The starting design is a 92-residue helical minibinder that lays its third helix across strands and loops of a YtkA-like domain-containing protein from Solibacillus.

Target: MKRLLLTVLLLTGCSAQANETLDVTLNASKSELEAFEPVTITATVMYNGKPIQNDVEIEFELINPTGNAIGSVTPDTSGDGKYAIETSFDGTGIYKVISHVSYGQLHEMPEIEVKLK

Starting binder: DSPTIRRLKELQRRAQELLAQGGGPGAREAAERLRREARAYIDRVLENLEEVLREPMPIPADDEPRRRRELLHYVRQTEFSLTRLARKAAEQ

A model of the two together, with the target as the first chain:
């Protein structure tokens, strides 16, 4: 039984120190797609409540419905701590996009799911 | 598939095979050769995009936006596979 799982797991990140927080939130422009339909995935990266654009290492990893990594991409930055990719999918199922974000010693790996009908 | 989409899918398949093999002697060089070949091919596709979109495709010729979306899908997927291949090669 397949469940449509549109869940943003918001784990407020554990700080590496009491005074440092790296928060990364993922958003998809659409959660259900048709084949080849473009979708934008945006990561918003905040350090101690402020958007950061410098010294951020970020990579998006694409995971297919069988759990295999099928691609990686370095996102474009649009300012204000936002990092985005445009992508599309061609096989039915639930895909995951994992953002791998490092800022100094801090690391966050939020993920989001999109479904291809 | 159009001839161009068939070629893009072949490039993706070759990249996935190298990713599945892990490391080993010559894996880095094979990945670099594939990335160069695929980058040059993608550049030619994009330089000739309108001509490429006239190739035979199952999508009707009067649905140009969908034909474009499908072609660009395979360009992006090939590029993403090459980026992952480069990342994996650097880890070795």
């Amino acid at each position: 039984m397949k469940r449509l799982l549109l869940t943003v797991l918001l784990l407020t990140g554990c700080s590496a120190q009491a005074n440092e927080t790296l928060d990364v939130t993922l958003n998809a422009s659409k959660s259900e797609l048709e084949a080849f339909e473009p979708v934008t995935i945006t990561a918003t990266v905040m350090y101690n409540g402020k958007p950061i654009q410098n010294d951020v290492e970020i990579e998006f990893e694409l995971i297919n419905p069988t759990g295999n990594a099928i691609g990686s991409v370095t996102p474009d930055t649009s300012g204000d701590g936002k990092y985005a990719i445009e992508t599309s999918f061609d096989g039915t199922g639930i895909y995951k996009v994992i953002s791998h974000v490092s800022y100094g010693q801090l690391h966050e790996m939020p993920e989001i799911e999109v479904k291809l009908k | 598939d159009s001839p161009t989409i068939r070629r893009l899918k072949e490039l993706q398949r070759r990249a996935q095979e190298l990713l599945a093999q892990g490391g080993g002697p010559g894996a880095r060089e094979a990945a670099e050769r594939l990335r160069r070949e695929a980058r040059a091919y993608i550049d030619r596709v994009l330089e000739n995009l309108e001509e490429v979109l006239r190739e035979p495709m199952p999508i009707p010729a009067d649905d140009e936006p969908r034909r474009r979306r499908e072609l660009l899908h395979y360009v992006r997927q090939t590029e993403f596979s090459l980026t992952r291949l480069a990342r994996k090669a650097a880890e070795q």

At one end of the interface, binder H73 sits among target F36, S88, F89 and D90. Further along, binder F80 and R84 lie against the target strand around G71 and S72. All structures and binding outcomes here are predictions from modeled complexes, with nothing measured. Each design is compared with its parent, the best design up to that point.

## Design 1: position 6

The substitution is R to A at position 6, a first-helix site with no steady target contact. The design underperforms in silico and cannot be placed reliably on the target. The contacts don't explain why.

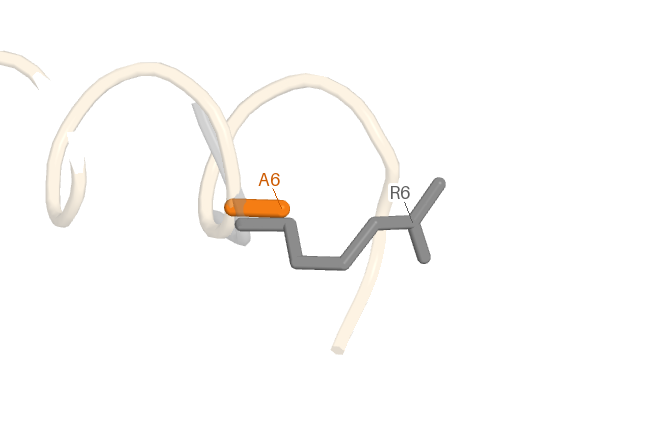
R to A at position 6, old side chain gray and new orange, with no target residue (blue in other close-ups) near enough to draw. Throughout, dashed lines are the polar contacts of just the one model drawn; a bond that most other predictions lack is treated as absent in the text.

## Design 2: position 69

R to L at position 69 replaces an arginine resting against target P38. This is expected to reduce affinity. No dependable binding mode emerges; perhaps branched leucine cannot reach the proline as flexible arginine does.

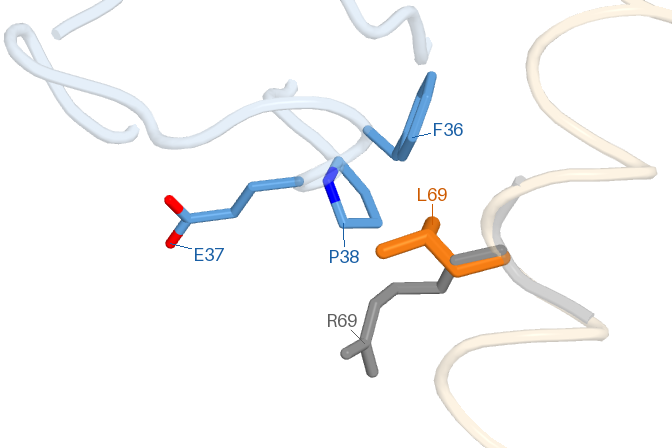
R to L at position 69, overlaid on the parent's pose near target F36, E37 and P38.

## Design 3: positions 77 and 80

Q to S at position 77 comes with F to Y at position 80. Binder Q77 hydrogen-bonds to the target S88 backbone, while F80 touches target L62, G71 and V73 and shares a backbone hydrogen bond with S72. The pair underperforms in silico. Its placement is uncertain, and either serine's shorter reach or tyrosine's added hydroxyl could be responsible.

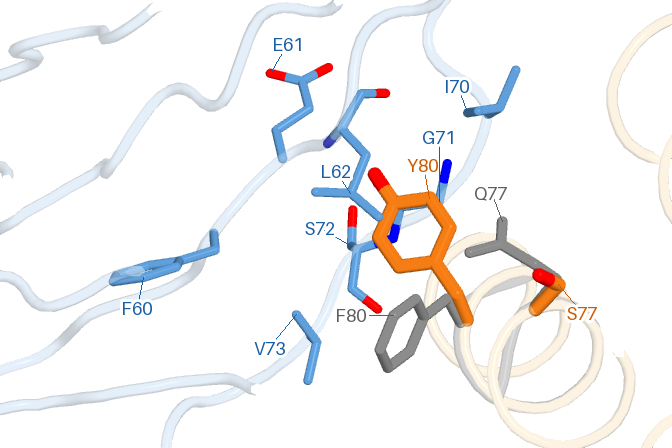
Q to S at position 77 and F to Y at position 80, overlaid near target L62 and I70 through V73.

## Design 4: positions 73 and 84

Here H to V at position 73 joins R to Y at position 84. Binder H73 nestles against target F36, F89 and D90 and hydrogen-bonds to S88 and D90. Binder R84 forms a salt bridge with target E61 and lies over A69 and G71. Affinity is expected to fall, and no convincing complex forms. Valine cannot supply histidine's side-chain hydrogen bonds, a plausible cost.

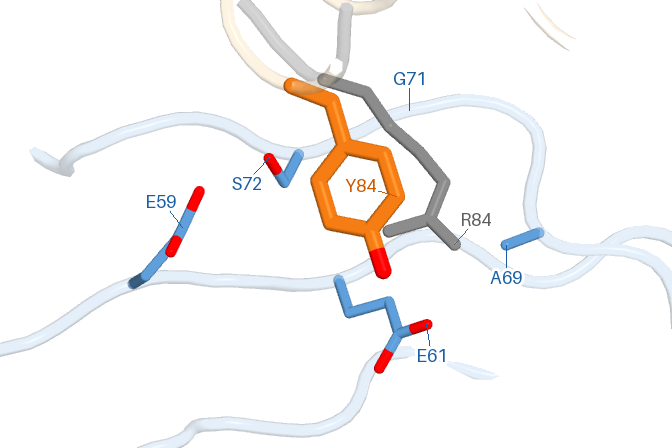
R to Y at position 84, with target E61, A69, G71 and S72.

## Design 5: position 80

F to Q at position 80 removes the ring lying on target L62, G71 and V73. In silico, the design underperforms. The binder finds no clear seat, suggesting that this particular parent relies on the ring's nonpolar contact.

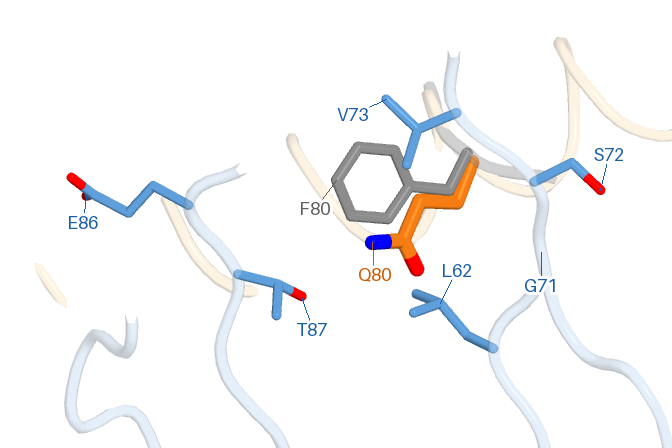
F to Q at position 80, overlaid near target L62, V73 and T87.

## Design 6: positions 73 and 80

H to Y at position 73 and F to H at position 80 alter the rings beside target F36 and L62, respectively. Together they are expected to reduce affinity. The model leaves the arrangement unresolved, though tyrosine may crowd the target loops and histidine offers less nonpolar surface than phenylalanine.

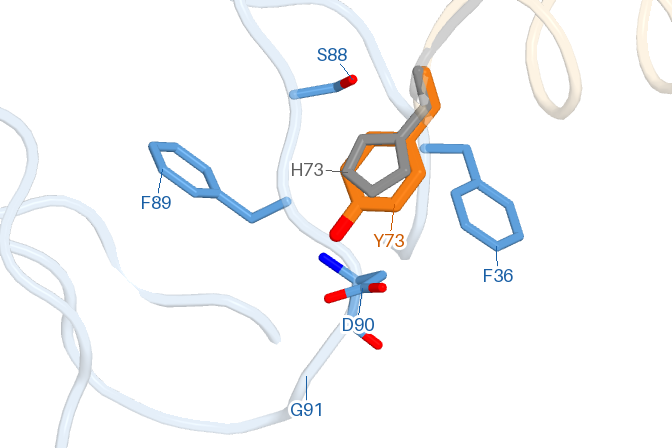
H to Y at position 73, overlaid near target F36, S88, F89 and D90.

## Design 7: positions 73 and 80

H to F at position 73 removes the side-chain partner of target S88 and D90, and F to M at position 80 replaces the ring on target L62 and V73. This combination underperforms in silico, with no trustworthy pose. Giving up polar anchoring and a rigid ring together may be too much.

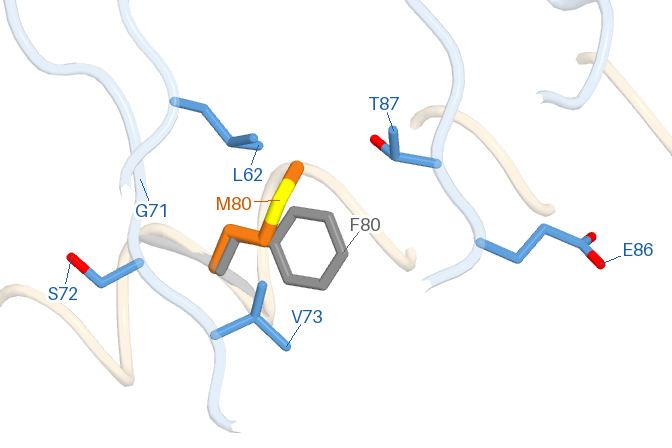
F to M at position 80, overlaid near target L62, G71 and V73.

## Design 8: position 83

T to S at position 83 trims a methyl group from a residue touching target S72. Predicted affinity is about unchanged, so the parent stays. Serine only grazes S72, and binder Q77 loses its hydrogen bond to target S88, suggesting that neither contact is decisive.

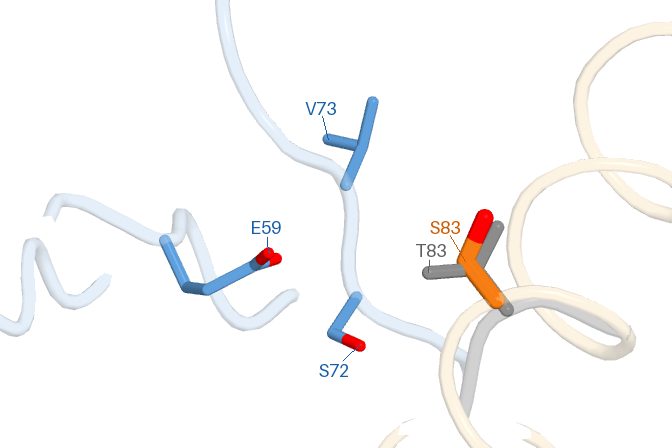
T to S at position 83, with target E59, S72 and V73.

## Design 9: positions 74 and 77

Y to K at position 74 is paired with Q to L at position 77. Binder Y74 leans on target F36 and hydrogen-bonds to D90, while Q77 reaches the target S88 backbone. Reduced affinity is expected, and the binder's position is unclear. Lost aromatic contact or a greasy leucine beside a polar loop could each contribute.

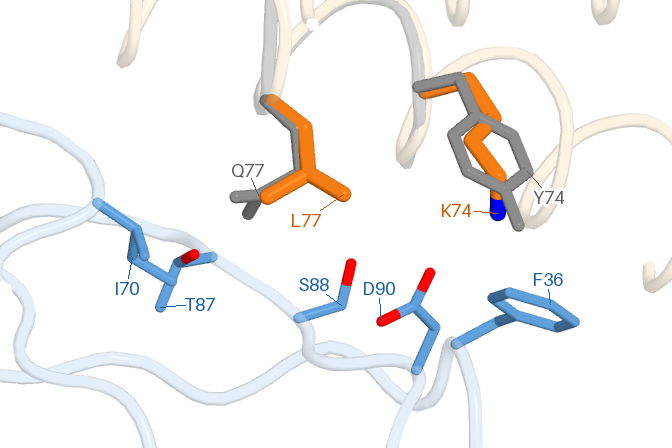
Y to K at position 74 and Q to L at position 77, overlaid near target F36, S88 and D90.

## Design 10: positions 73 and 80

H to I at position 73 and F to L at position 80 put aliphatic side chains where rings met target F89 and V73, respectively. The result underperforms in silico and lacks a reliable pose. Isoleucine's inability to hydrogen-bond with target S88 and D90 is a likely factor, though leucine may share the blame.

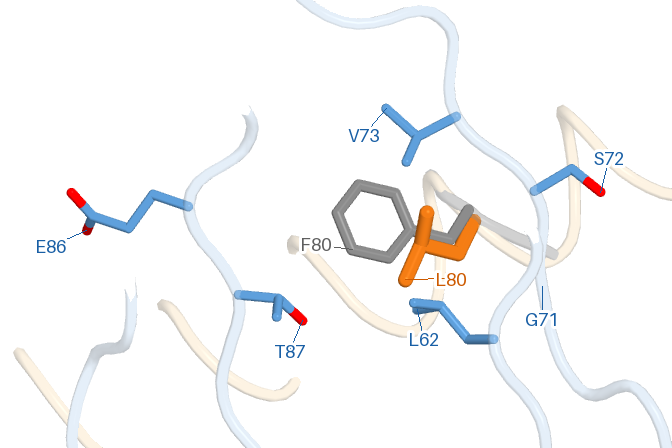
F to L at position 80, overlaid near target L62, G71 and V73.

## Design 11: position 73

H to Q at position 73 changes only the residue held among target F36, S88, F89 and D90. It is expected to reduce affinity, and the modeled complex is doubtful. Since glutamine can also hydrogen-bond, histidine's flat shape and geometry probably matter too.

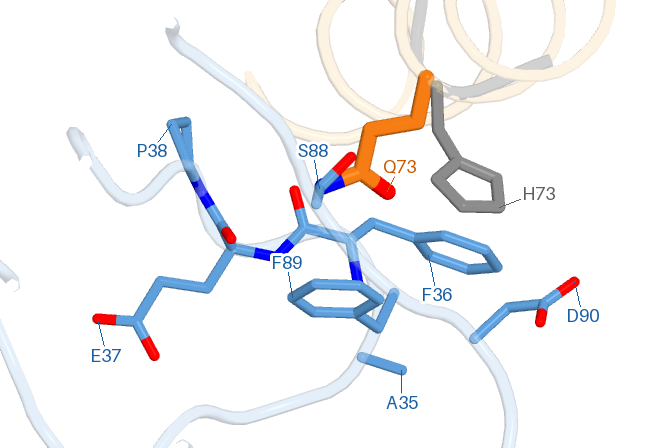
H to Q at position 73, overlaid near target F36, S88, F89 and D90.

## Design 12: positions 70 and 80

E to K at position 70 reverses a charge beside target F36, and F to M at position 80 replaces the ring over target L62, G71 and V73. The design roughly ties its parent in silico and is not kept. Lysine still touches F36 and methionine retains L62 and V73, which may suffice, although contacts with target I70, G71 and S72 drop away, as does binder Q77's hydrogen bond.

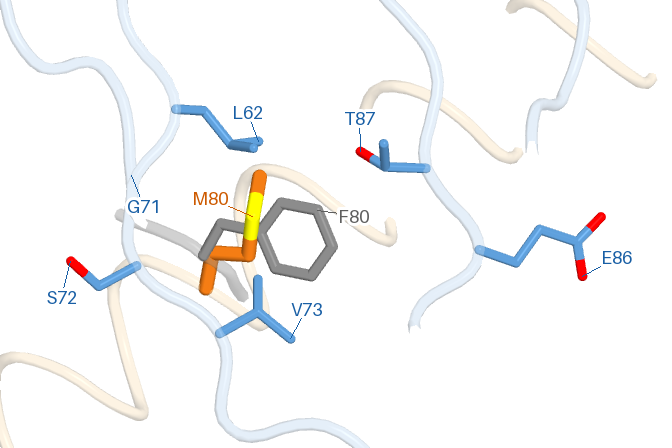
F to M at position 80, with target L62, G71, S72 and V73.

## Design 13: positions 73 and 84

H to F at position 73 and R to Y at position 84 replace the residues bonding to target S88 and D90 and pairing with target E61. Little change in affinity is expected, and the parent remains. Phenylalanine fills histidine's site without its hydrogen bonds, while tyrosine covers target E61, A69, G71 and S72. Binder R76 gains a bond to the target E86 backbone, but binder Q16, R69 and Y74 lose interactions. Gains and losses may cancel.

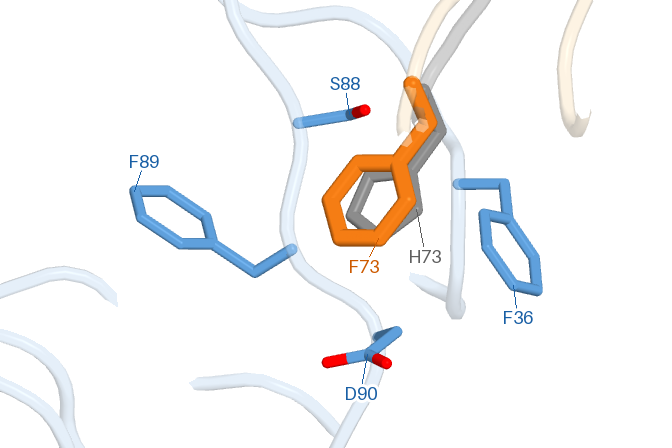
H to F at position 73, with target F36, S88, F89 and D90.

## Design 14: position 84

R to Y at position 84 now comes alone, removing the salt bridge to target E61. It outperforms the parent in silico by a wide margin and is carried forward. Tyrosine lies across target A69, G71 and S72, whose small size probably lets a flat ring settle close to the backbone. The hydrogen bonds from binder Q16 and Q77 disappear, apparently at little cost. Designs 4 and 13 also had this tyrosine, so replacing binder H73 evidently erased its benefit there.

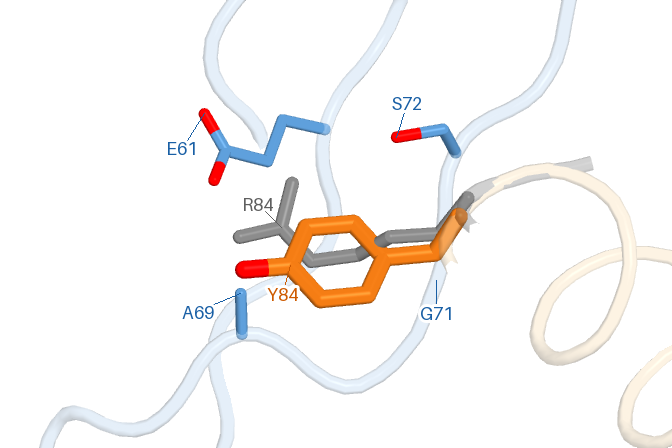
R to Y at position 84, with target E61, A69, G71 and S72.

## Design 15: positions 76 and 83

The Y84 parent receives R to V at position 76 and T to Y at position 83. Here binder R76 forms a salt bridge with target E86, touches T87 and hydrogen-bonds to S88; binder T83 meets target S72. Affinity is expected to drop sharply. No credible pose results, leaving lost polar contacts and crowding by the new tyrosine both possible.

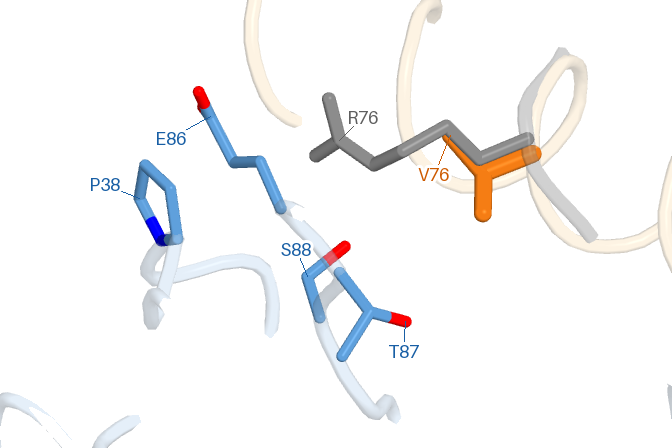
R to V at position 76, overlaid near target E86, T87 and S88.

## Design 16: position 77

Q to R at position 77 changes a residue that now only brushes target D90. The design underperforms badly in silico, with no settled placement. Despite the nearby negative charge, there may be too little room for arginine.

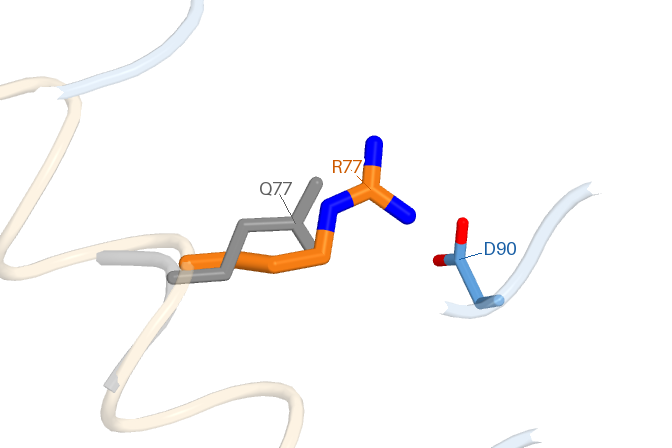
Q to R at position 77, overlaid near target D90.

## Design 17: positions 70 and 73

E to D at position 70 and H to N at position 73 shrink two residues touching target F36, the latter also bonded to S88 and D90. A large reduction in affinity is expected. The complex is poorly defined, plausibly because the smaller side chains cannot engage both target loops.

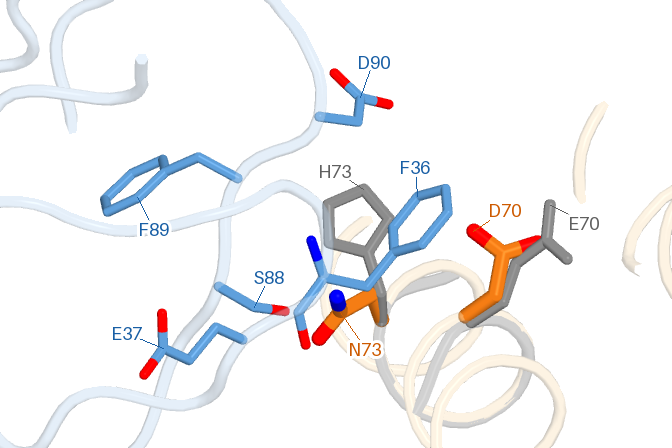
E to D at position 70 and H to N at position 73, overlaid near target F36, S88 and D90.

## Design 18: positions 70 and 80

E to R at position 70, beside target F36, accompanies F to Q at position 80, over target L62, G71 and V73. The pair is expected to enhance affinity, and this design becomes the parent. Arginine keeps the F36 contact. Glutamine preserves phenylalanine's contacts, including the backbone bond to target S72, and adds a hydrogen bond to target T87. That bond may help, as may a positive charge near the target's acidic loops. The same glutamine underperformed in design 5, so its fit seems to depend on binder Y84, R70 or both.

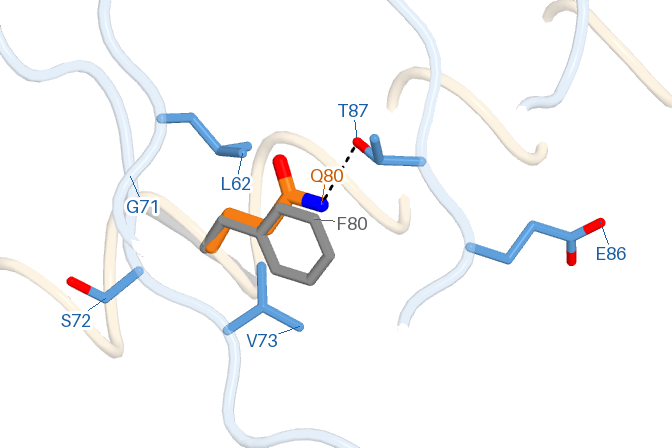
F to Q at position 80, with target L62, S72, V73 and T87.

## Design 19: positions 76 and 87

R to L at position 76 comes with R to N at position 87. Binder R76 touches target T87 and hydrogen-bonds to S88, while binder R87 rests on target E59. Performance in silico is about level, so neither substitution is kept. Leucine holds the T87 contact without the hydrogen bond, and asparagine only skims target E59 and S72. A bond from binder Y74 to target D90 and contact between binder Y84 and target E61 appear and may compensate.

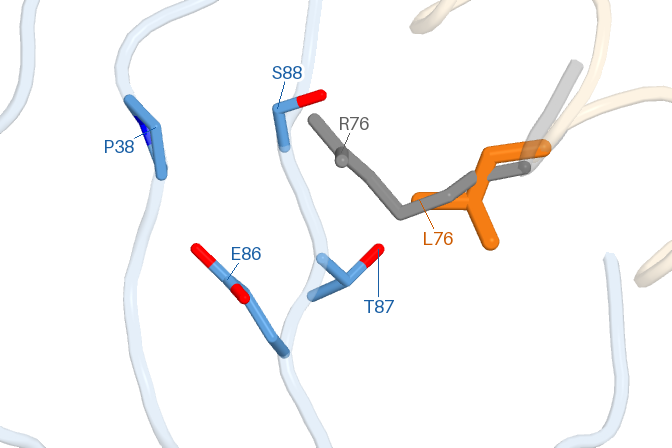
R to L at position 76, with target P38, E86, T87 and S88.

## What the predictions favor

The best overall is design 18, which far outperforms the start in silico and has a confidently modeled interface. It carries E to R at position 70, F to Q at position 80 and R to Y at position 84.

Final binder: DSPTIRRLKELQRRAQELLAQGGGPGAREAAERLRREARAYIDRVLENLEEVLREPMPIPADDEPRRRRRLLHYVRQTEQSLTYLARKAAEQ

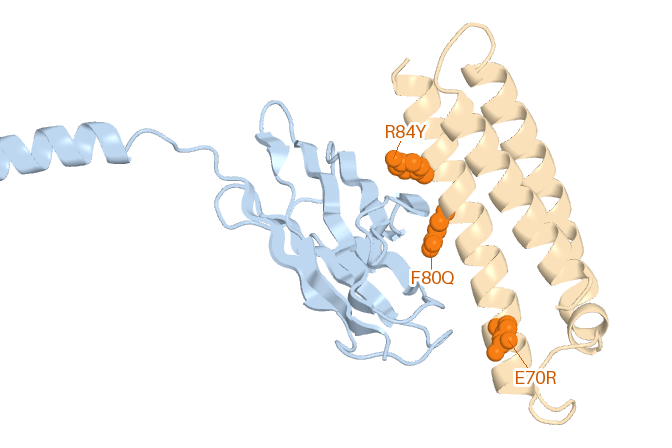
The final complex, with the target pale blue, the binder pale orange and side chains differing from the start as orange spheres.

The predictions favor a helix held by rings at binder positions 73 and 84. Histidine at 73 combines packing near target F36 and F89 with hydrogen bonds to S88 and D90. Tyrosine at 84, over target A69, G71 and S72, gives the clearest predicted gain. Between them, position 80 should cover target L62 and V73, using phenylalanine or, alongside binder R70 and Y84, a glutamine that also reaches target T87.

Around this core, the models favor long side chains at binder positions 69 and 70, plus Y74, against the target's F36 and P38 loop. Position 76 should stay in contact with target T87, while 83 accepts threonine or serine. The predictions argue against replacing binder H73, or introducing arginine at 77, leucine at 69, alanine at 6, or valine at 76 together with tyrosine at 83.